# Side-chain swaps in a nanobody against a Pseudomonas tetratricopeptide repeat protein

The target was a tetratricopeptide repeat protein from Pseudomonas.

Target sequence: MACYPVDADIAAYNDLGFYFAEGGEQHLWAMQIYEKLLDLAPGRIPLQLNVADSLWALGQHDDAKSHYAIYRDAMLTKAPANRIPDRVQLRLK

Starting nanobody, numbered sequentially along its chain: DVQLVESGGGSVQAGGSLRLSCAASGRTSSIDIMAWFRQAPGKEREFVVAIFWSSGETSYADSVKGRFTISVDNAKDTVYLQMNSLKPEDTAVYYCAALLDDRPLGRLSGYWGLGTQVTVSS

Predicted structure:
């Protein structure tokens, strides 16, 4: 079985979560959306980065690091490390 | 599935007001969030405002805070956007979005309307 549900349905929720975070730093609202997405599709790699970024912006740095580590580890199995945003390594320190 | 129909767009001079409506039909019992986005020519679609359907909690983009107000008529499955003190920068196609939470069925879904044009002239 695939790790994700059908992309079109999940993508709309993910885009809204991202727009909340970007469109005025509405990270608490973004996290409500991300929590639903994590419940359904925790293996979605870009979701882990988005979750980590919003947790970091909310000052929840330990929780953010857990998600940054998941993102980093997944990306290292798929792509060269230079495709990982610098903030991931900086915030994991 | 849900269909969304926007209305209320039009042309207005700067400083004016418009009220947009978005009527939802179909599988509306699963609606979790209703939102408005907008897209100006040559720009990416941007978030304007959202409302959590059951709680009534709202979140506004900074660029519209204090000027725009979202409200809901649950009996009609309709969301409204009151736009006051309009500026030429508010000129865009405004899209209604509905996000449905069907996690018991393993689904999270999103639906978009066709959009309604708002033009604000100086």
């Amino acid at each position: 079985m695939a790790c994700y549900p059908v992309d079109a349905d999940i993508a709309a929720y993910n885009d809204l979560g991202f727009y909340f975070a970007e469109g005025g730093e509405q990270h608490l609202w973004a996290m409500q959306i991300y929590e639903k997405l994590l419940d359904l599709a925790p293996g979605r790699i870009p979701l882990q980065l988005n979750v980590a970024d919003s947790l970091w912006a909310l000052g929840q740095h330990d929780d953010a690091k857990s998600h940054y580590a998941i993102y980093r580890d997944a990306m290292l199995t798929k792509a060269p490390a230079n495709r990982i945003p610098d903030r991931v390594q900086l915030r994991l320190k | 599935d849900v269909q969304l129909v926007e209305s209320g767009g039009g042309s207005v001079q700067a400083g004016g007001s418009l009220r947009l409506s978005c009527a939802a039909s179909g599988r509306t019992s699963s609606i979790d969030i209703m939102a408005w986005f907008r897209q100006a020519p040559g720009k990416e679609r941007e978030f304007v405002v959202a409302i959590f359907w059951s709680s009534g909690e709202t979140s506004y983009a900074d660029s519209v805070k204090g000027r725009f107000t979202i409200s809901v008529d649950n009996a009609k499955d309709t969301v409204y956007l009151q736009m006051n003190s309009l500026k030429p920068e508010d000129t865009a196609v405004y899209y209604c979005a509905a996000l449905l939470d069907d996690r018991p069925l393993g689904r999270l879904s999103g639906y978009w309307g066709l959009g309604t044009q708002v033009t604000v002239s100086s």

All structures and effects on binding were computed, and none has been tested by experiment.

(1) L100P, in CDR3, was predicted to bind much more weakly than the starting design, which remained the baseline. The backbone of binder L100 had formed a hydrogen bond with target Y13, and with proline there the nanobody could not be placed reliably on the target. Proline lacks an amide hydrogen and restricts backbone geometry, so it may have disrupted that bond or the loop shape supporting it.

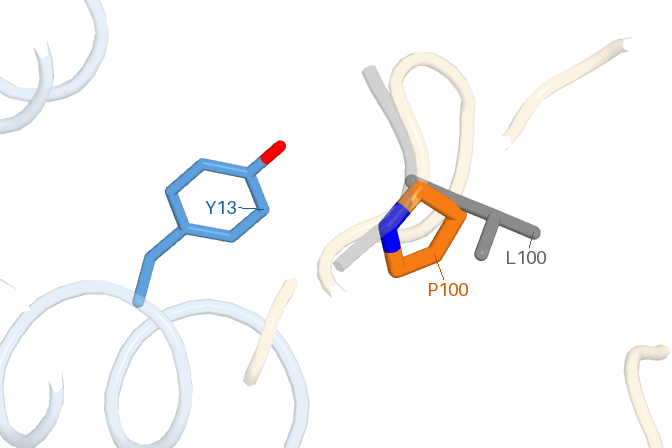
L100P laid onto the earlier design's pose, with the old side chain in gray, the new one in orange and target Y13 in blue. The close-ups each come from a single predicted structure, whose polar contacts are dashed; the discussion ignores those that don't recur across predictions.

(2) L99V lowered predicted affinity and was not kept. In the baseline, this CDR3 leucine rested against target Y13 and L16; the candidate gave no dependable model of the complex. Valine is also hydrophobic, but it is shorter and branches closer to the backbone, so it probably could not reach as far into this nonpolar patch.

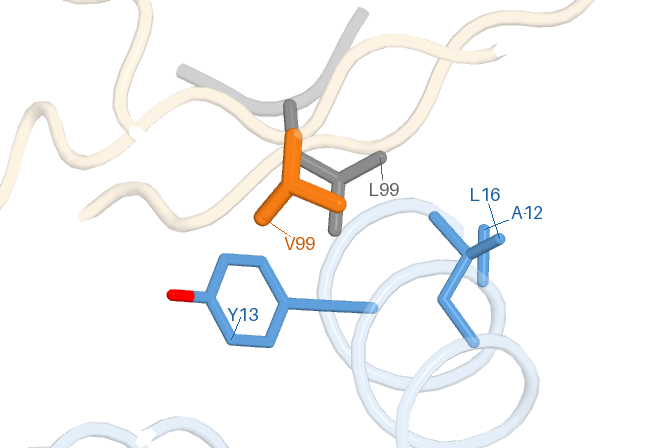
L99V beside target A12, Y13 and L16.

(3) L99E had a strongly negative predicted effect, and the baseline stood. No clear binding arrangement emerged to replace the leucine's contacts with target Y13 and L16. Glutamate has the length that valine lacks, but burying a carboxylate against these residues would cost it its surrounding water without supplying an opposite charge, a plausible reason for the larger penalty.

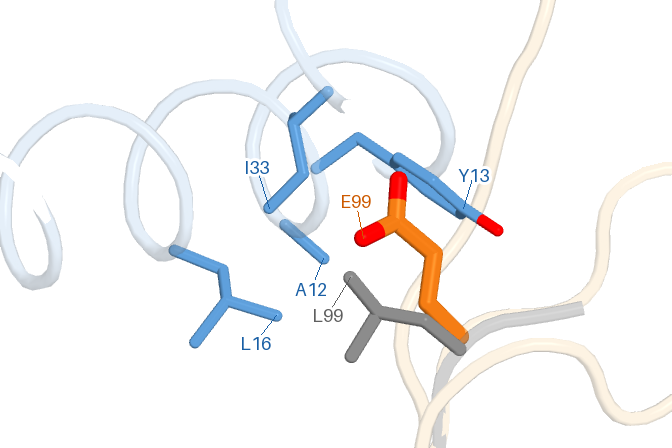
L99E laid onto the earlier design's pose, with target A12, Y13, L16 and I33.

(4) E57D, in CDR2, left predicted affinity about the same and was not adopted. The shorter aspartate lay against target W29, as the glutamate had. Elsewhere, binder F47 gained contact with target L16, and binder F52 and S59 with target F20, while binder F37 lost contact with target L16 and binder S59 lost its hydrogen bond to target Q26. These shifts may have offset one another.

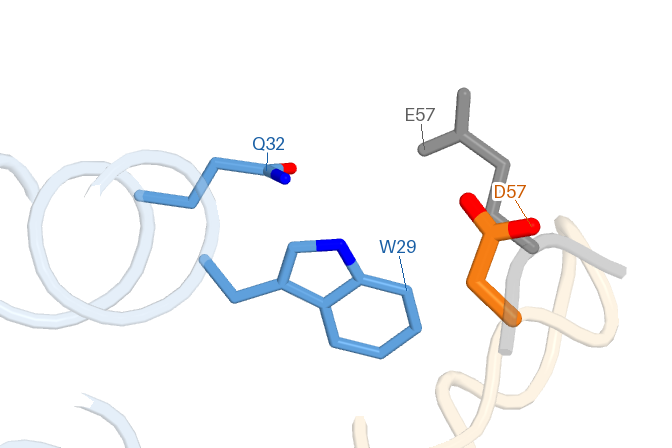
E57D with target W29 and Q32.

(5) L99H was predicted to be very harmful, so leucine was retained. The candidate's position on the target was too uncertain to show what became of the packing against target Y13 and L16. Histidine's flat, polar ring is probably a poor substitute for a branched hydrocarbon here. Together with the valine and glutamate results, this suggested that binder position 99 needed both nonpolar character and sufficient reach.

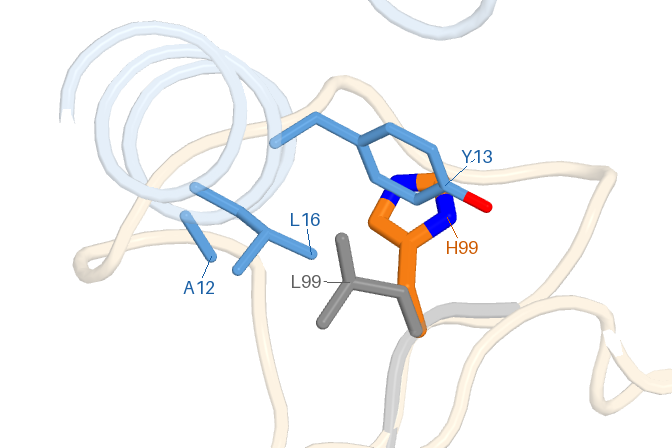
L99H laid onto the earlier design's pose, with target A12, Y13 and L16.

(6) R107I, in CDR3, was predicted to bind more weakly and was set aside. In this baseline the arginine formed a salt bridge with target D9, whereas the isoleucine variant yielded no trustworthy complex. A short, uncharged side chain cannot pair with aspartate, so loss of the bridge was a possible cause, although isoleucine's branching near the backbone might also have disturbed the loop.

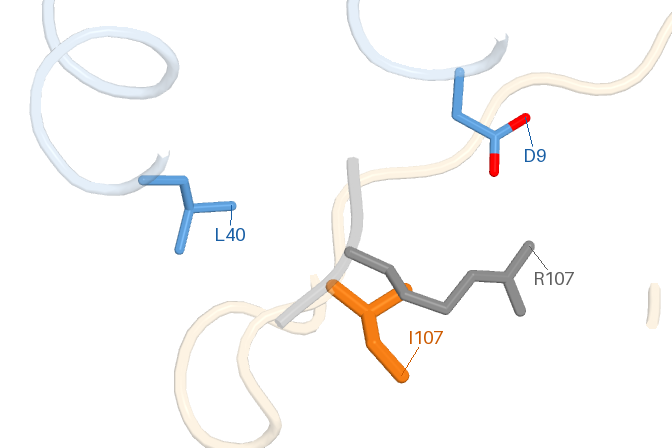
R107I near target D9 and L40.

(7) F52K, in CDR2, was predicted to bind much more tightly and became the baseline. The phenylalanine had packed against target W29 and Q32. Lysine kept the W29 contact and formed a hydrogen bond with Q32. Its hydrocarbon stem can lie along an indole ring while its amino group donates to a glutamine amide, which probably suited this partly polar surface better. Binder I33 also gained contact with target W29, and binder F47 formed a backbone-to-backbone hydrogen bond with target G23, while binder F37 lost contact with target L16. Part of the gain may therefore have come from a wider adjustment of the interface.

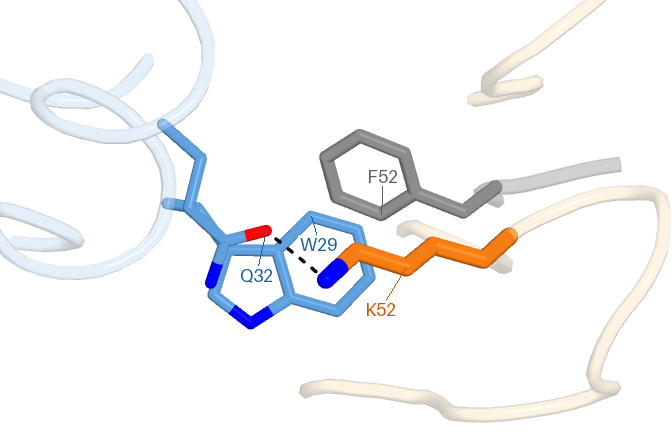
F52K with target W29 and Q32.

(8) D32G, in CDR1, gave far lower predicted affinity than the F52K baseline and was discarded. Binder D32 had formed a salt bridge with target K36, and the glycine variant could not be positioned with confidence. Glycine removes the carboxylate and makes the backbone more flexible; this candidate alone could not distinguish the two effects.

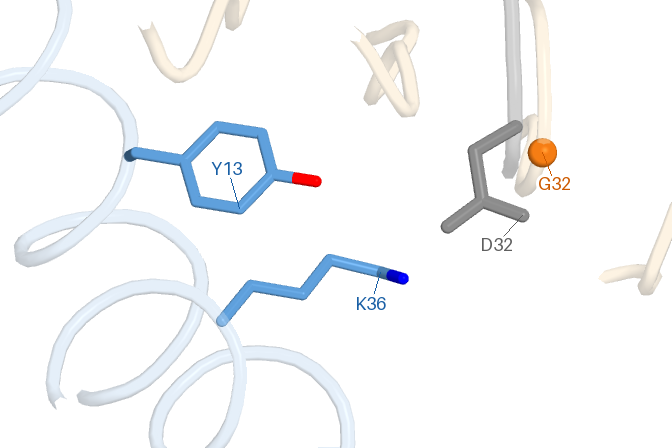
D32G beside target Y13 and K36.

(9) I33W, in the binder's CDR1, had a negative predicted effect and was not carried forward. The isoleucine had contacted W29 and I33 of the target. Tryptophan kept these partners and also reached target L16 and F20, while binder D32 gained a hydrogen bond to target Y13 and binder F47 met target L16 and Y19. However, binder A35 and F37 lost their packing against target F20, and binder R45 lost its contact with target Y19. The bulky ring may have displaced well-fitted neighbors at a cost that its added contacts did not repay.

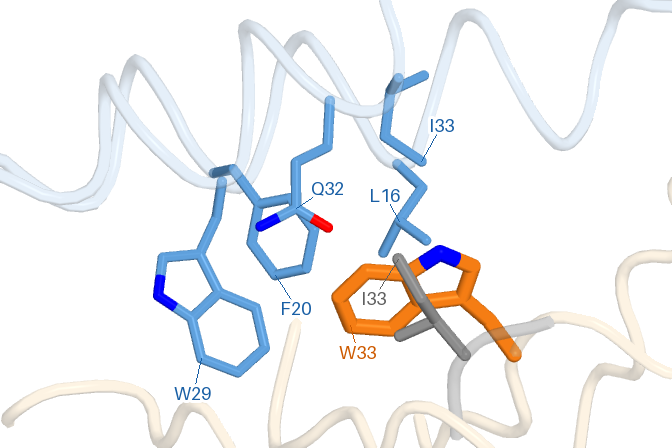
Binder I33W with target L16, F20, W29, Q32 and I33.

(10) D101A, in CDR3, was predicted to bind much more weakly, leaving the baseline unchanged. The aspartate had both packed against target K36 and formed a salt bridge with it. Alanine preserved the packing but not the bridge, which pointed to the negative charge as the important feature. That charge may also have eased repulsion between target K36 and the nearby binder R103.

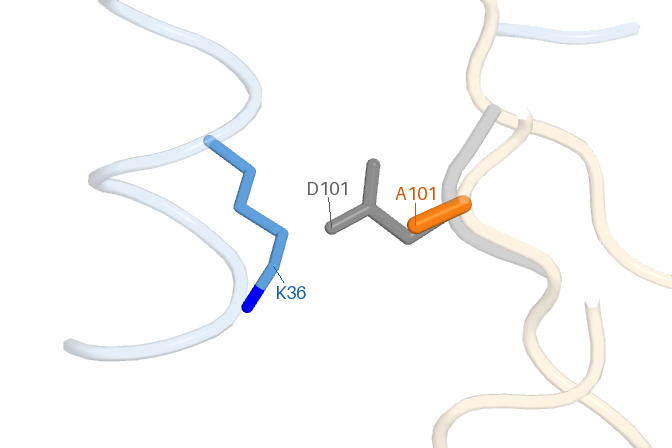
D101A next to target K36.

(11) D32L sharply lowered predicted affinity and was rejected. Leucine could not reproduce the aspartate's salt bridge with target K36, and modeling did not settle on a convincing complex. Because leucine is broadly similar to aspartate in shape and lacks glycine's flexibility, the missing charge was the simplest explanation for both swaps at binder position 32.

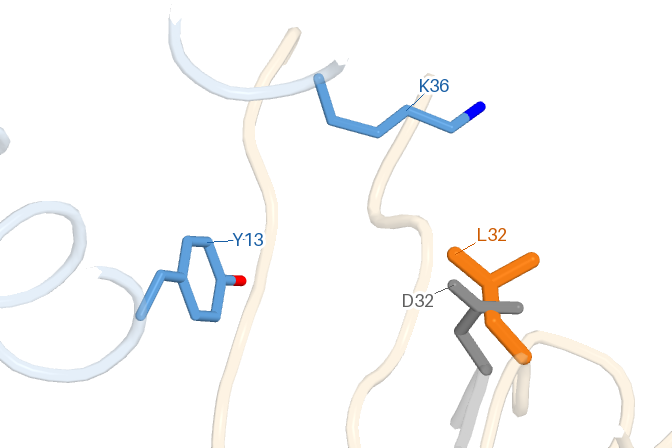
D32L beside target Y13 and K36.

(12) R107Y was predicted to be harmless but offered no clear gain, so arginine stayed. In the F52K baseline, binder R107 no longer bridged to target D9 and only grazed target L40; tyrosine made similarly marginal contact with D9 and L40. There was thus no salt bridge to lose, which may explain the contrast with R107I, although both the replacement and the baseline differed between those candidates.

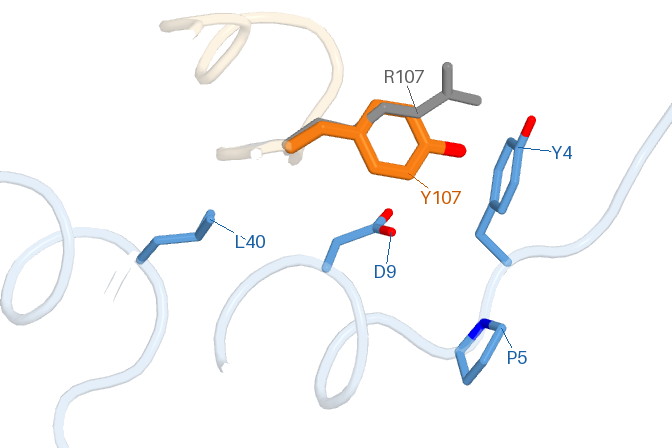
R107Y with target Y4, P5, D9 and L40.

(13) L108V, in CDR3, had an essentially neutral predicted effect and was not adopted. Leucine had nestled among target Y13, K36, L37 and L40, whereas valine retained only Y13 and L40. The remaining hydrophobic packing was apparently sufficient. The same shortening had been unfavorable at binder position 99, so the breadth of a residue's contacts was a poor guide to its sensitivity.

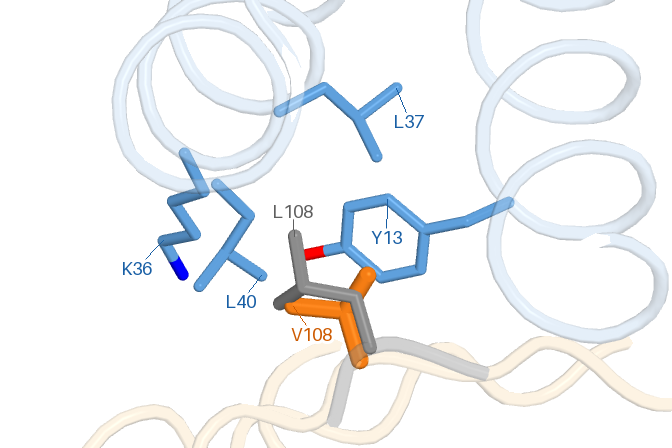
L108V among target Y13, K36, L37 and L40.

(14) S109R, in CDR3, raised predicted affinity and joined F52K in the baseline. Serine had sat against target D9, while the arginine only brushed target D9 and Y13. The new interaction appeared at binder R107, which regained its salt bridge with target D9. The benefit may therefore have been indirect, arising from a shift in the loop, perhaps aided by extra positive charge near the target's aspartate.

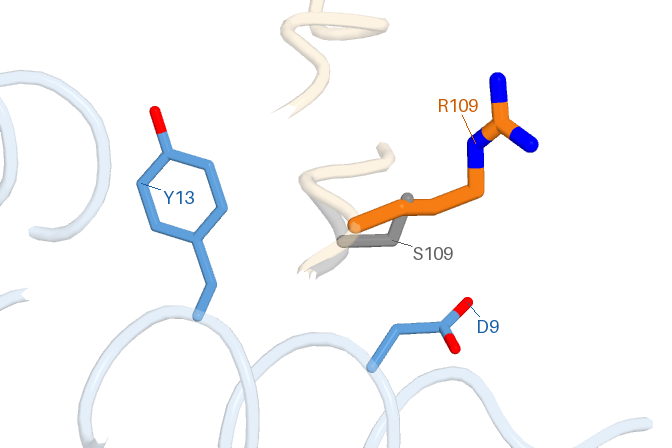
S109R near target D9 and Y13.

(15) G110Y, in CDR3, was predicted to bind much more weakly than the F52K+S109R baseline and was dropped. Glycine had lain at the edge of contact with target A12, Y13 and L16. Tyrosine packed against A12, but binder A35 and F37 lost contact with target F20, and binder R45 with target Y19, as had happened with I33W. A large ring so close to the target helix probably pushed this face of the nanobody out of position.

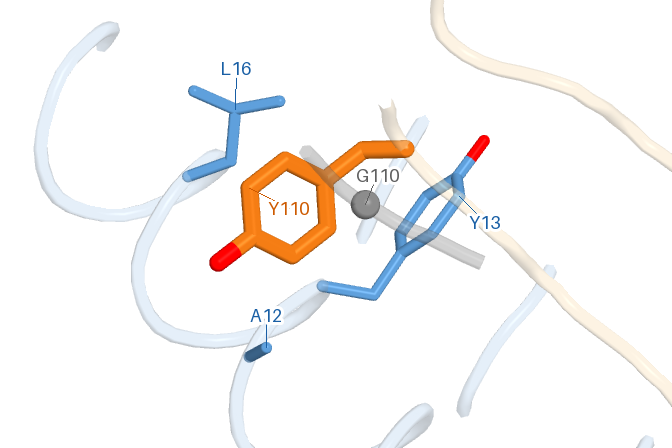
G110Y beside target A12, Y13 and L16.

(16) A50Q, in CDR2, was predicted to be strongly harmful, and alanine was kept. Its methyl group had fitted against the aromatic rings of target F20 and W29, and no reliable bound arrangement was found for the variant. Glutamine was probably too long or too polar for that space.

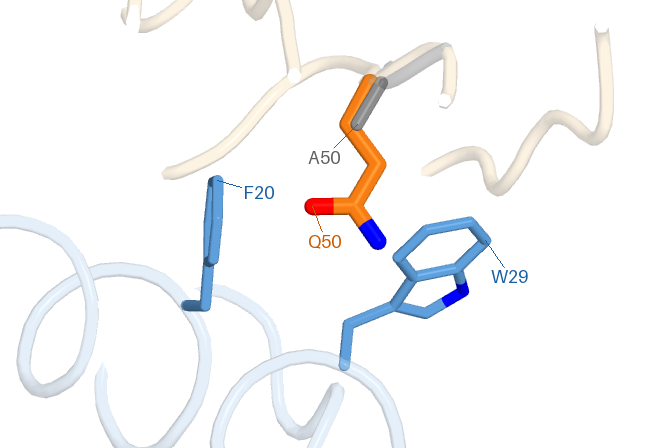
A50Q with target F20 and W29.

The best design overall was F52K+S109R, which was predicted to bind much more tightly than the starting nanobody. Its interface was modeled with moderate confidence.

Final sequence: DVQLVESGGGSVQAGGSLRLSCAASGRTSSIDIMAWFRQAPGKEREFVVAIKWSSGETSYADSVKGRFTISVDNAKDTVYLQMNSLKPEDTAVYYCAALLDDRPLGRLRGYWGLGTQVTVSS

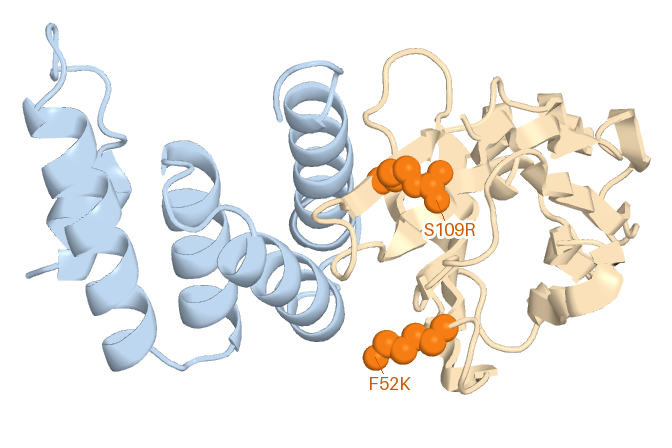
The whole final complex, with the target in pale blue, the binder in pale orange and the side chains changed by F52K+S109R as orange spheres.

Overall, the predictions favored a close nonpolar fit to the target's helical surface around Y13, L16, Y19, F20, W29 and I33. On the binder, this meant leucine at 99, isoleucine at 33 and very small residues at 50 and 110, with A35 and the framework residues F37 and R45 seated against target F20 or Y19. Binder position 108 accepted leucine or valine, and position 57 accepted either acidic residue.

Around this core, the predictions favored matched polar groups. Binder D32 and D101 both appeared to need their negative charge opposite target K36. Lysine at binder position 52 gave the largest predicted gain, lying along target W29 while hydrogen bonding to Q32. Arginine at binder position 109 was also predicted to help, possibly by supporting the salt bridge between binder R107 and target D9. The binder changes to avoid, according to the predictions, were removing either aspartate facing target K36, placing proline at 100 or isoleucine at 107, making position 99 shorter or polar, and adding bulk at 33, 50 or 110.